# Binding the methionine-rich face of copper resistance protein C

Methionine, with its flexible, oily, sulfur-bearing side chain, gave this site its character. It recurred along one loop of our target, copper resistance protein C from Pseudomonas syringae pv. tomato.

The target sequence: HPKLVSSTPAEGSEGAAPAKIELHFSENLVTQFSGAKLVMTAMPGMEHSPMAVKAAVSGGGDPKTMVITPASPLTAGTYKVDWRAVSSDTHPITGSVTFKVK

The starting design, a 71-residue minibinder with two helices: SLEREFMRAVERTNNAMNDLIDRVERRFKAANGGELTREQEEFLQLMLRAQQAFLRAMGEAAEFLRRLLAQ

Nobody measured binding here; every structure and outcome came from computational prediction. At each step, a script made one or more substitutions in the parent, meaning the best design so far.

## Along the binder's helices

The first step was Leu48Tyr, in helix 2. Honestly, the mutant looked like a wash in the prediction, and the starting design remained the parent. Neither version could be placed reliably on the target, so there were no contacts to compare.

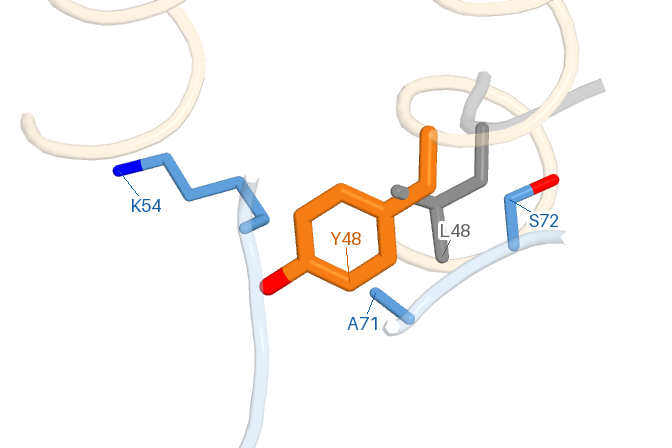
Binder Leu48Tyr, with the old side chain in gray, the new one in orange, and target Lys54, Ala71 and Ser72 in blue. The close-ups each come from a single predicted structure, whose polar contacts are dashed; some don't hold up in repeat predictions, and the text doesn't count them.

Computed for Gly59Gln, further along helix 2: weaker binding to the target. Glutamine generally suits a helix better than glycine does, but with neither design settling into a definite position, the loss went unexplained.

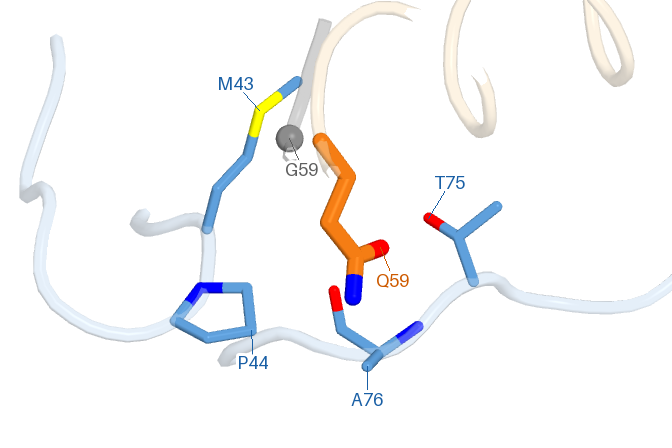
Binder Gly59Gln with target Met43, Pro44, Thr75 and Ala76.

Following Glu3Val and Val10Met in helix 1 and Arg66His in helix 2, predicted affinity fell below the parent's. Again there was no trustworthy complex to interpret, and all three were dropped.

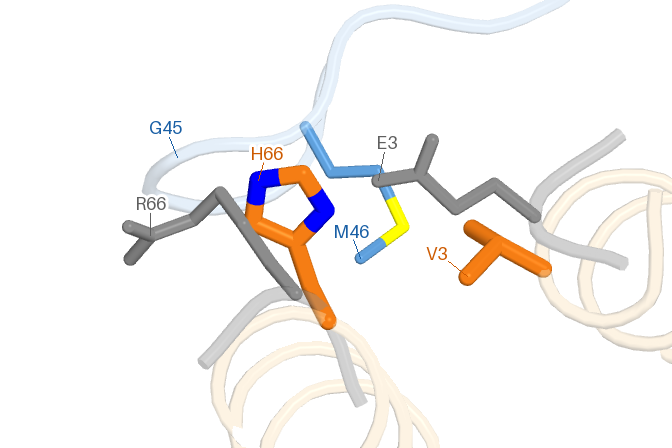
Binder Arg66His and Glu3Val with target Gly45 and Met46.

The next step paired Leu48Tyr with Arg49Gln. All told, this variant was predicted to bind slightly more strongly, and it became the parent. The binder now had a definite placement: Tyr48 lay against target Lys54 and Ala71, while Gln49 grazed target Ser72. Since tyrosine alone had made no difference, replacing Arg49 apparently mattered, at least in its company. Perhaps less positive charge eased the approach to the target's lysine.

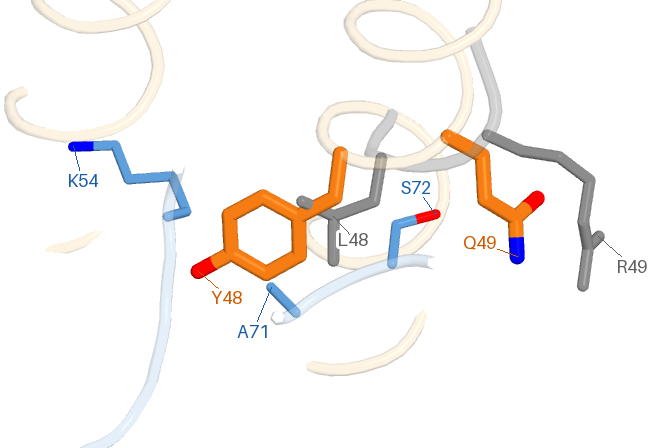
Binder Leu48Tyr and Arg49Gln with target Lys54, Ala71 and Ser72.

## Facing the methionine-rich loop

Then came Ala62Phe, late in helix 2. Frankly, the modelled mutant looked like a setback, and it was discarded. Alanine had rested against target Met46; with phenylalanine, the whole binder lost its reliable placement. Aromatic rings often pair well with methionine, but this parent may have had trouble accommodating a rigid one.

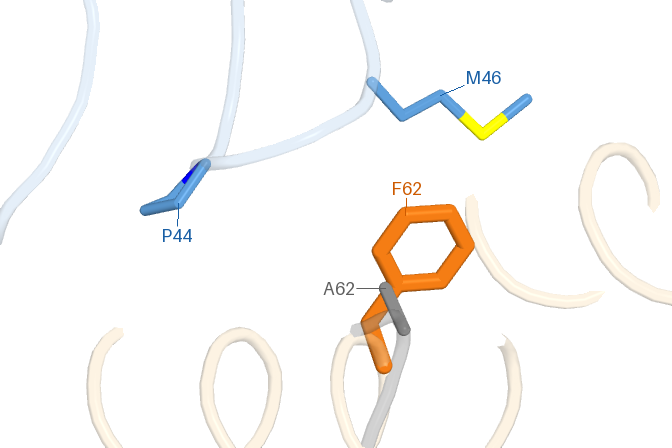
Binder Ala62Phe with target Pro44 and Met46.

Computed for Asn14Trp, Glu41Arg and Phe64Arg together: tighter binding, and so a new parent. In helix 1, Trp14 did what asparagine had done, touching target Met51 and hydrogen bonding to the backbone of target Ala52. Positions 41 and 64, in helix 2, made no lasting target contact before or after.

Elsewhere, binder Leu55 moved from target Met51 to Met40, and binder Arg56 met target Thr75. Binder Ile21 left target Lys54, and binder Gln52 lost its hydrogen bond to the Thr75 backbone. Tryptophan plausibly covered more methionine surface while still donating a hydrogen bond, but the credit belonged to the trio.

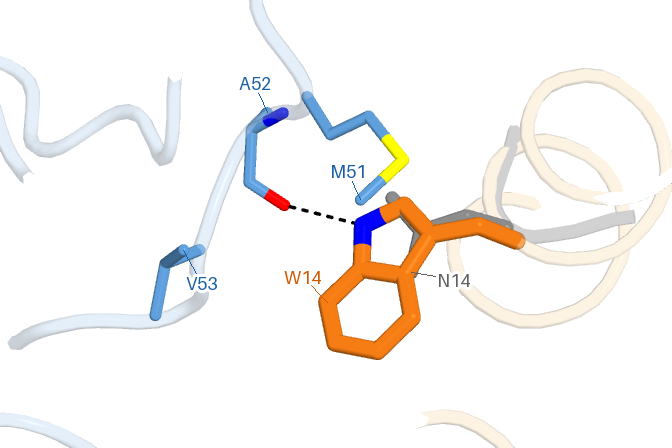
Binder Asn14Trp with target Met51, Ala52 and Val53.

Following Gly59Gln, now on this parent, predicted affinity held steady, so glycine stayed. Where glycine had only brushed target Met43, glutamine leaned on Met43 and Pro44 and hydrogen bonded to the backbone of target Ala76. Binder Gln52 and Leu55 picked up target Ser72 and Thr75, respectively, but Leu55 lost Met43 and binder Arg66 lost target Gly45. The gains and losses may simply have cancelled.

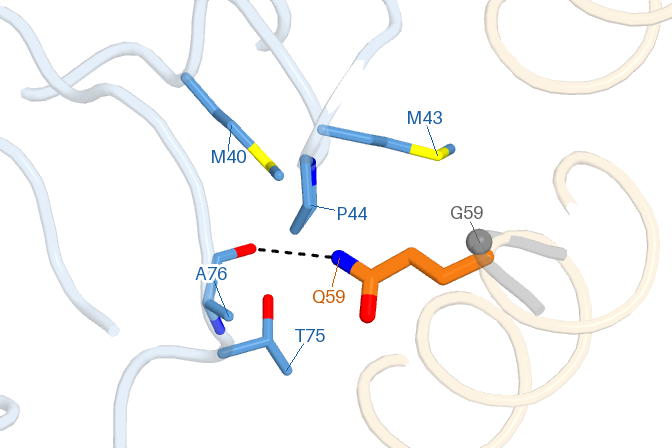
Binder Gly59Gln with target Met40, Met43, Pro44, Thr75 and Ala76.

## Polar side chains across the binding face

All told, the Gln45Arg variant was expected to bind no differently, and the parent stood. In helix 2, glutamine had skimmed target Ala71 and Ser72, whereas arginine found no consistent partner. Binder Glu25 gained a salt bridge to target Lys54, and binder Gln52 gained hydrogen bonds to target Ser72 and the Pro73 backbone. Such polar links compete with water, which may be why they brought no net benefit.

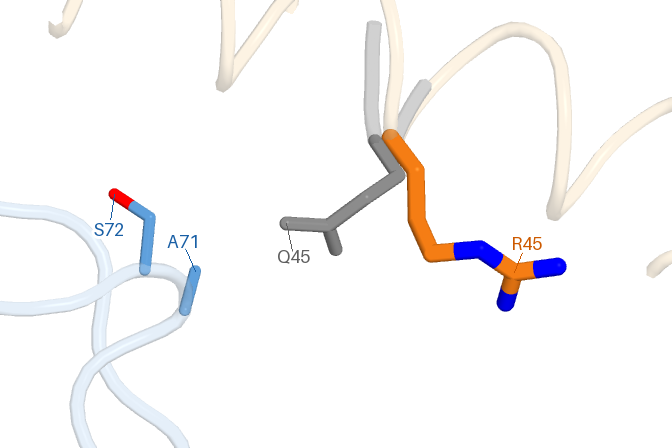
Binder Gln45Arg with target Ala71 and Ser72.

The next step combined Glu11Leu and Asn18Glu in helix 1. Honestly, the prediction looked like a long stride backward, and both were rejected. Glu11 had lain against target His48, Ser49 and Met51, hydrogen bonding to the Ser49 backbone. Asn18 had touched target Lys54 and bonded to the backbone of target Ala52. Afterward, no dependable binding arrangement remained. Leucine's side chain cannot hydrogen bond, and charged glutamate lacks asparagine's donor group, so either substitution could have broken an anchor.

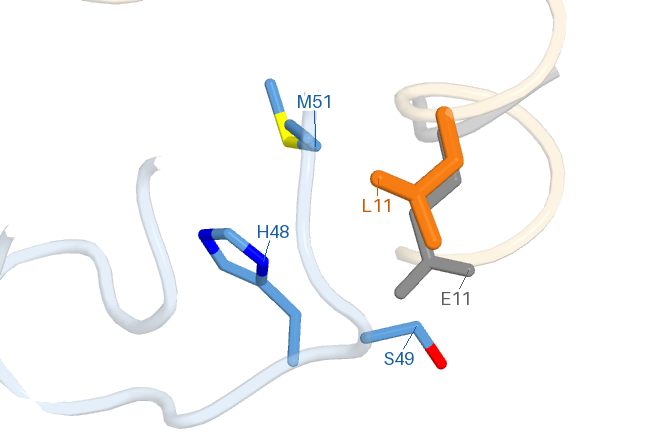
Binder Glu11Leu with target His48, Ser49 and Met51.

Computed for Gln52Met, in the middle of helix 2: much tighter binding, making this the parent. Glutamine had rested on target Thr75, and methionine reached Leu74 as well. Binder Leu55 added contacts with target Met51 and Thr75, and binder Ile21 returned to target Lys54, although binder Glu11 no longer pressed against target Ser49.

This substitution came alone, so the credit was clear. The likely reason was that a flexible, nonpolar chain of similar length could settle against the target's leucine without the cost of stripping water from an amide.

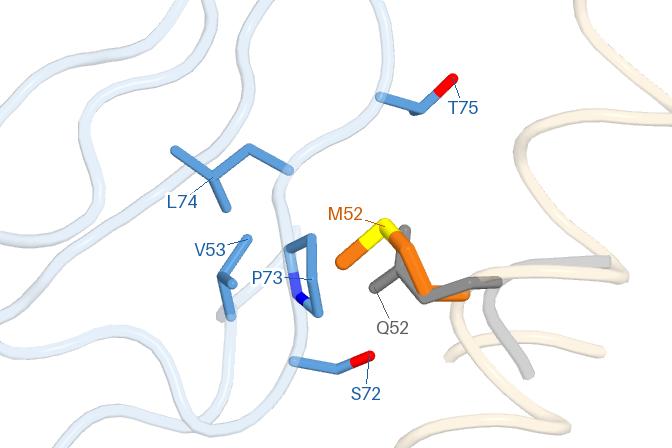
Binder Gln52Met with target Val53, Ser72, Pro73, Leu74 and Thr75.

Following Arg56Thr, one helical turn along, modelled affinity was maintained, and the parent kept its arginine. Threonine hydrogen bonded to target Thr75, against which arginine had packed, while binder Glu3 and Arg66 lost touch with target Met46 and Gly45, respectively. Either way of meeting Thr75 seemed acceptable.

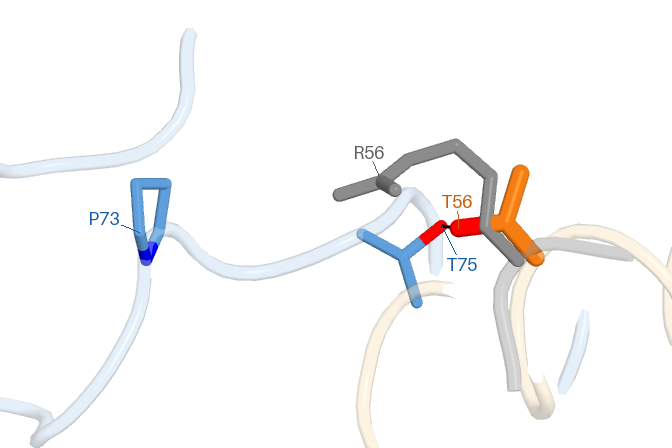
Binder Arg56Thr with target Pro73 and Thr75.

## The edges of the site

Next came Tyr48Asp, Ala62Phe and Arg66Lys, all in helix 2. Overall, the variant was predicted to bind more weakly, and it was set aside. Asp48 kept tyrosine's partners, target Lys54 and Ala71, and its backbone bonded to target Ser72, as did that of binder Gln49. Phe62 touched target Met46, as alanine had. Lys66 traded arginine's contact with target Gly45 for a hydrogen bond to the Pro44 backbone.

Meanwhile, binder Asn18 switched from packing against Lys54 to hydrogen bonding with it, and binder Glu3 lost Met46. Giving up tyrosine's broad surface might have hurt, but so might Phe62, which had already fared poorly alone.

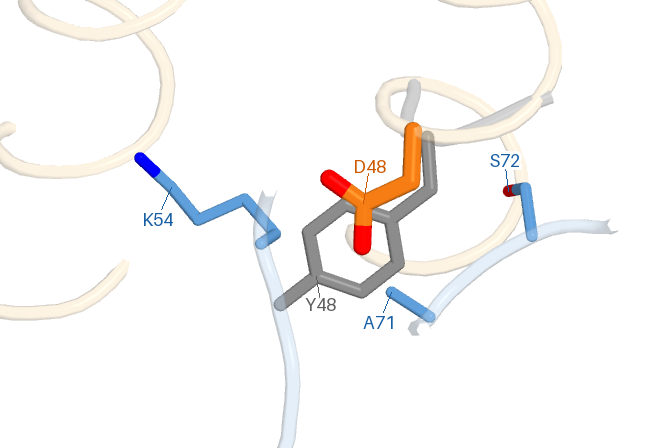
Binder Tyr48Asp with target Lys54, Ala71 and Ser72.

Honestly, the Ala62Arg mutant looked like a slight improvement in the prediction, and it took over as parent. Arginine preserved alanine's contact with target Met46 and added a hydrogen bond to the backbone of target Pro44, while binder Arg66 let go of target Gly45. Size alone, then, seemed not to have been phenylalanine's problem. Arginine's flexible stem could presumably lie along the methionine while its polar tip reached a backbone carbonyl.

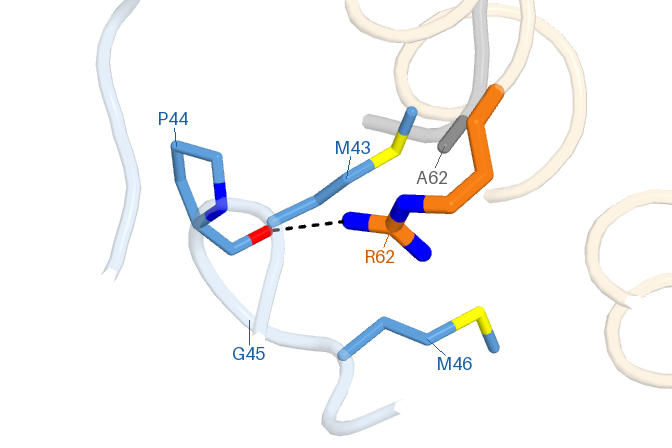
Binder Ala62Arg with target Met43, Pro44, Gly45 and Met46.

Computed for Glu11Ile, back in helix 1: essentially unaltered binding, so glutamate stayed. Isoleucine gave up the hydrogen bond to the backbone of target Ser49, kept target Met51 and added target His48. That tolerance of a nonpolar residue cast suspicion on Asn18Glu in the earlier pair, although both the parent and the side chain at position 11 differed.

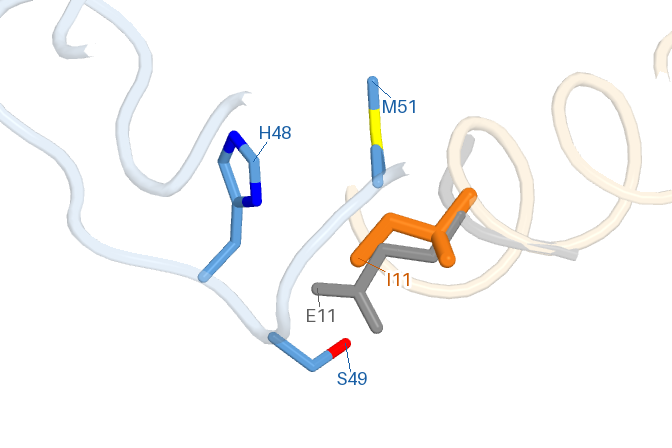
Binder Glu11Ile with target His48, Ser49 and Met51.

Another step joined Asn32Gly in helix 1 with Ala50Gly and Arg62Phe in helix 2. All told, this variant was expected to bind more weakly, and it was not kept. Positions 32 and 50 had no persistent target partner in either form. Phe62 still touched target Met46 but lacked arginine's bond to Pro44, while binder Met52 gained target Ser72. The missing bond could have contributed, as could glycine's tendency to loosen helices.

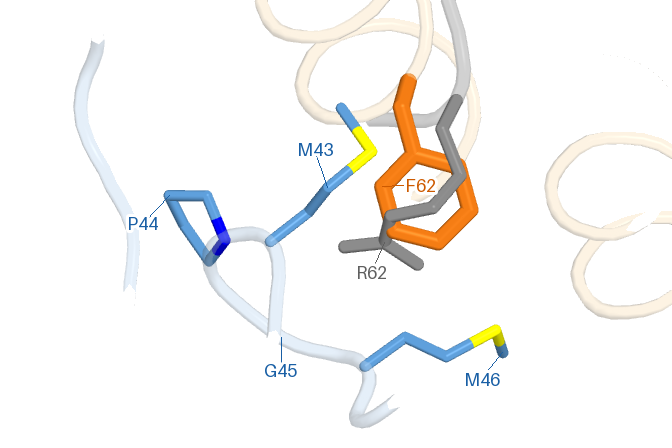
Binder Arg62Phe with target Met43, Pro44, Gly45 and Met46.

## The whole interface

The best design carried Asn14Trp, Glu41Arg, Leu48Tyr, Arg49Gln, Gln52Met, Ala62Arg and Phe64Arg. It was predicted to bind far better than the starting design, though confidence in its modelled interface was only moderate.

Its sequence: SLEREFMRAVERTWNAMNDLIDRVERRFKAANGGELTREQREFLQLMYQAQMAFLRAMGEARERLRRLLAQ

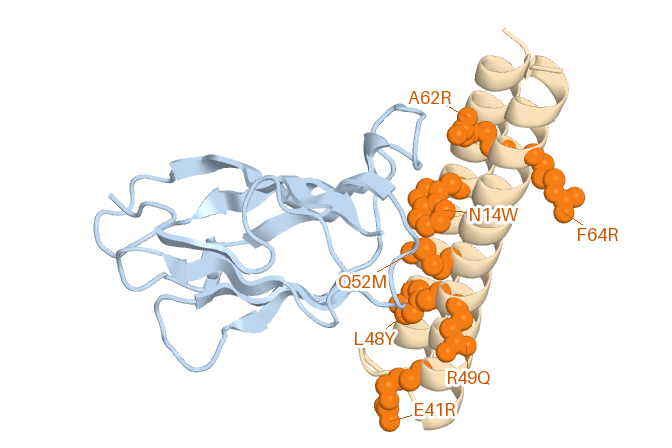
The final complex, with the target in pale blue, the binder in pale orange, and side chains that differ from the start as orange spheres.

So what did this target want? The predictions favored a nonpolar center, most clearly methionine at binder position 52 against target Leu74 and Thr75. Binder Met7, Trp14 and Leu55 covered the target's methionines, and Tyr48, accompanied by neutral Gln49, laid an aromatic side chain against target Lys54 and Ala71.

Around that center, the favored design offered polar side chains to the target's backbone: binder Arg4 to Glu47, Glu11 to Ser49, Asn18 to Ala52, Gln45 to Ala71, Arg56 to Pro73 and Arg62 to Pro44. Binder Asp22 supplied a negative charge for target Lys54. Positions 11, 45 and 56 each tolerated an alternative, whereas position 62 did best with a long, flexible hydrogen bond donor.

The predictions argued against phenylalanine at 62 and against changing Glu11 and Asn18 together to leucine and glutamate. Less certainly, they discouraged aspartate at 48 and new glycines in the helices. Extra polar contacts often bought nothing, while the largest predicted gain came from matching a nonpolar patch with a nonpolar side chain.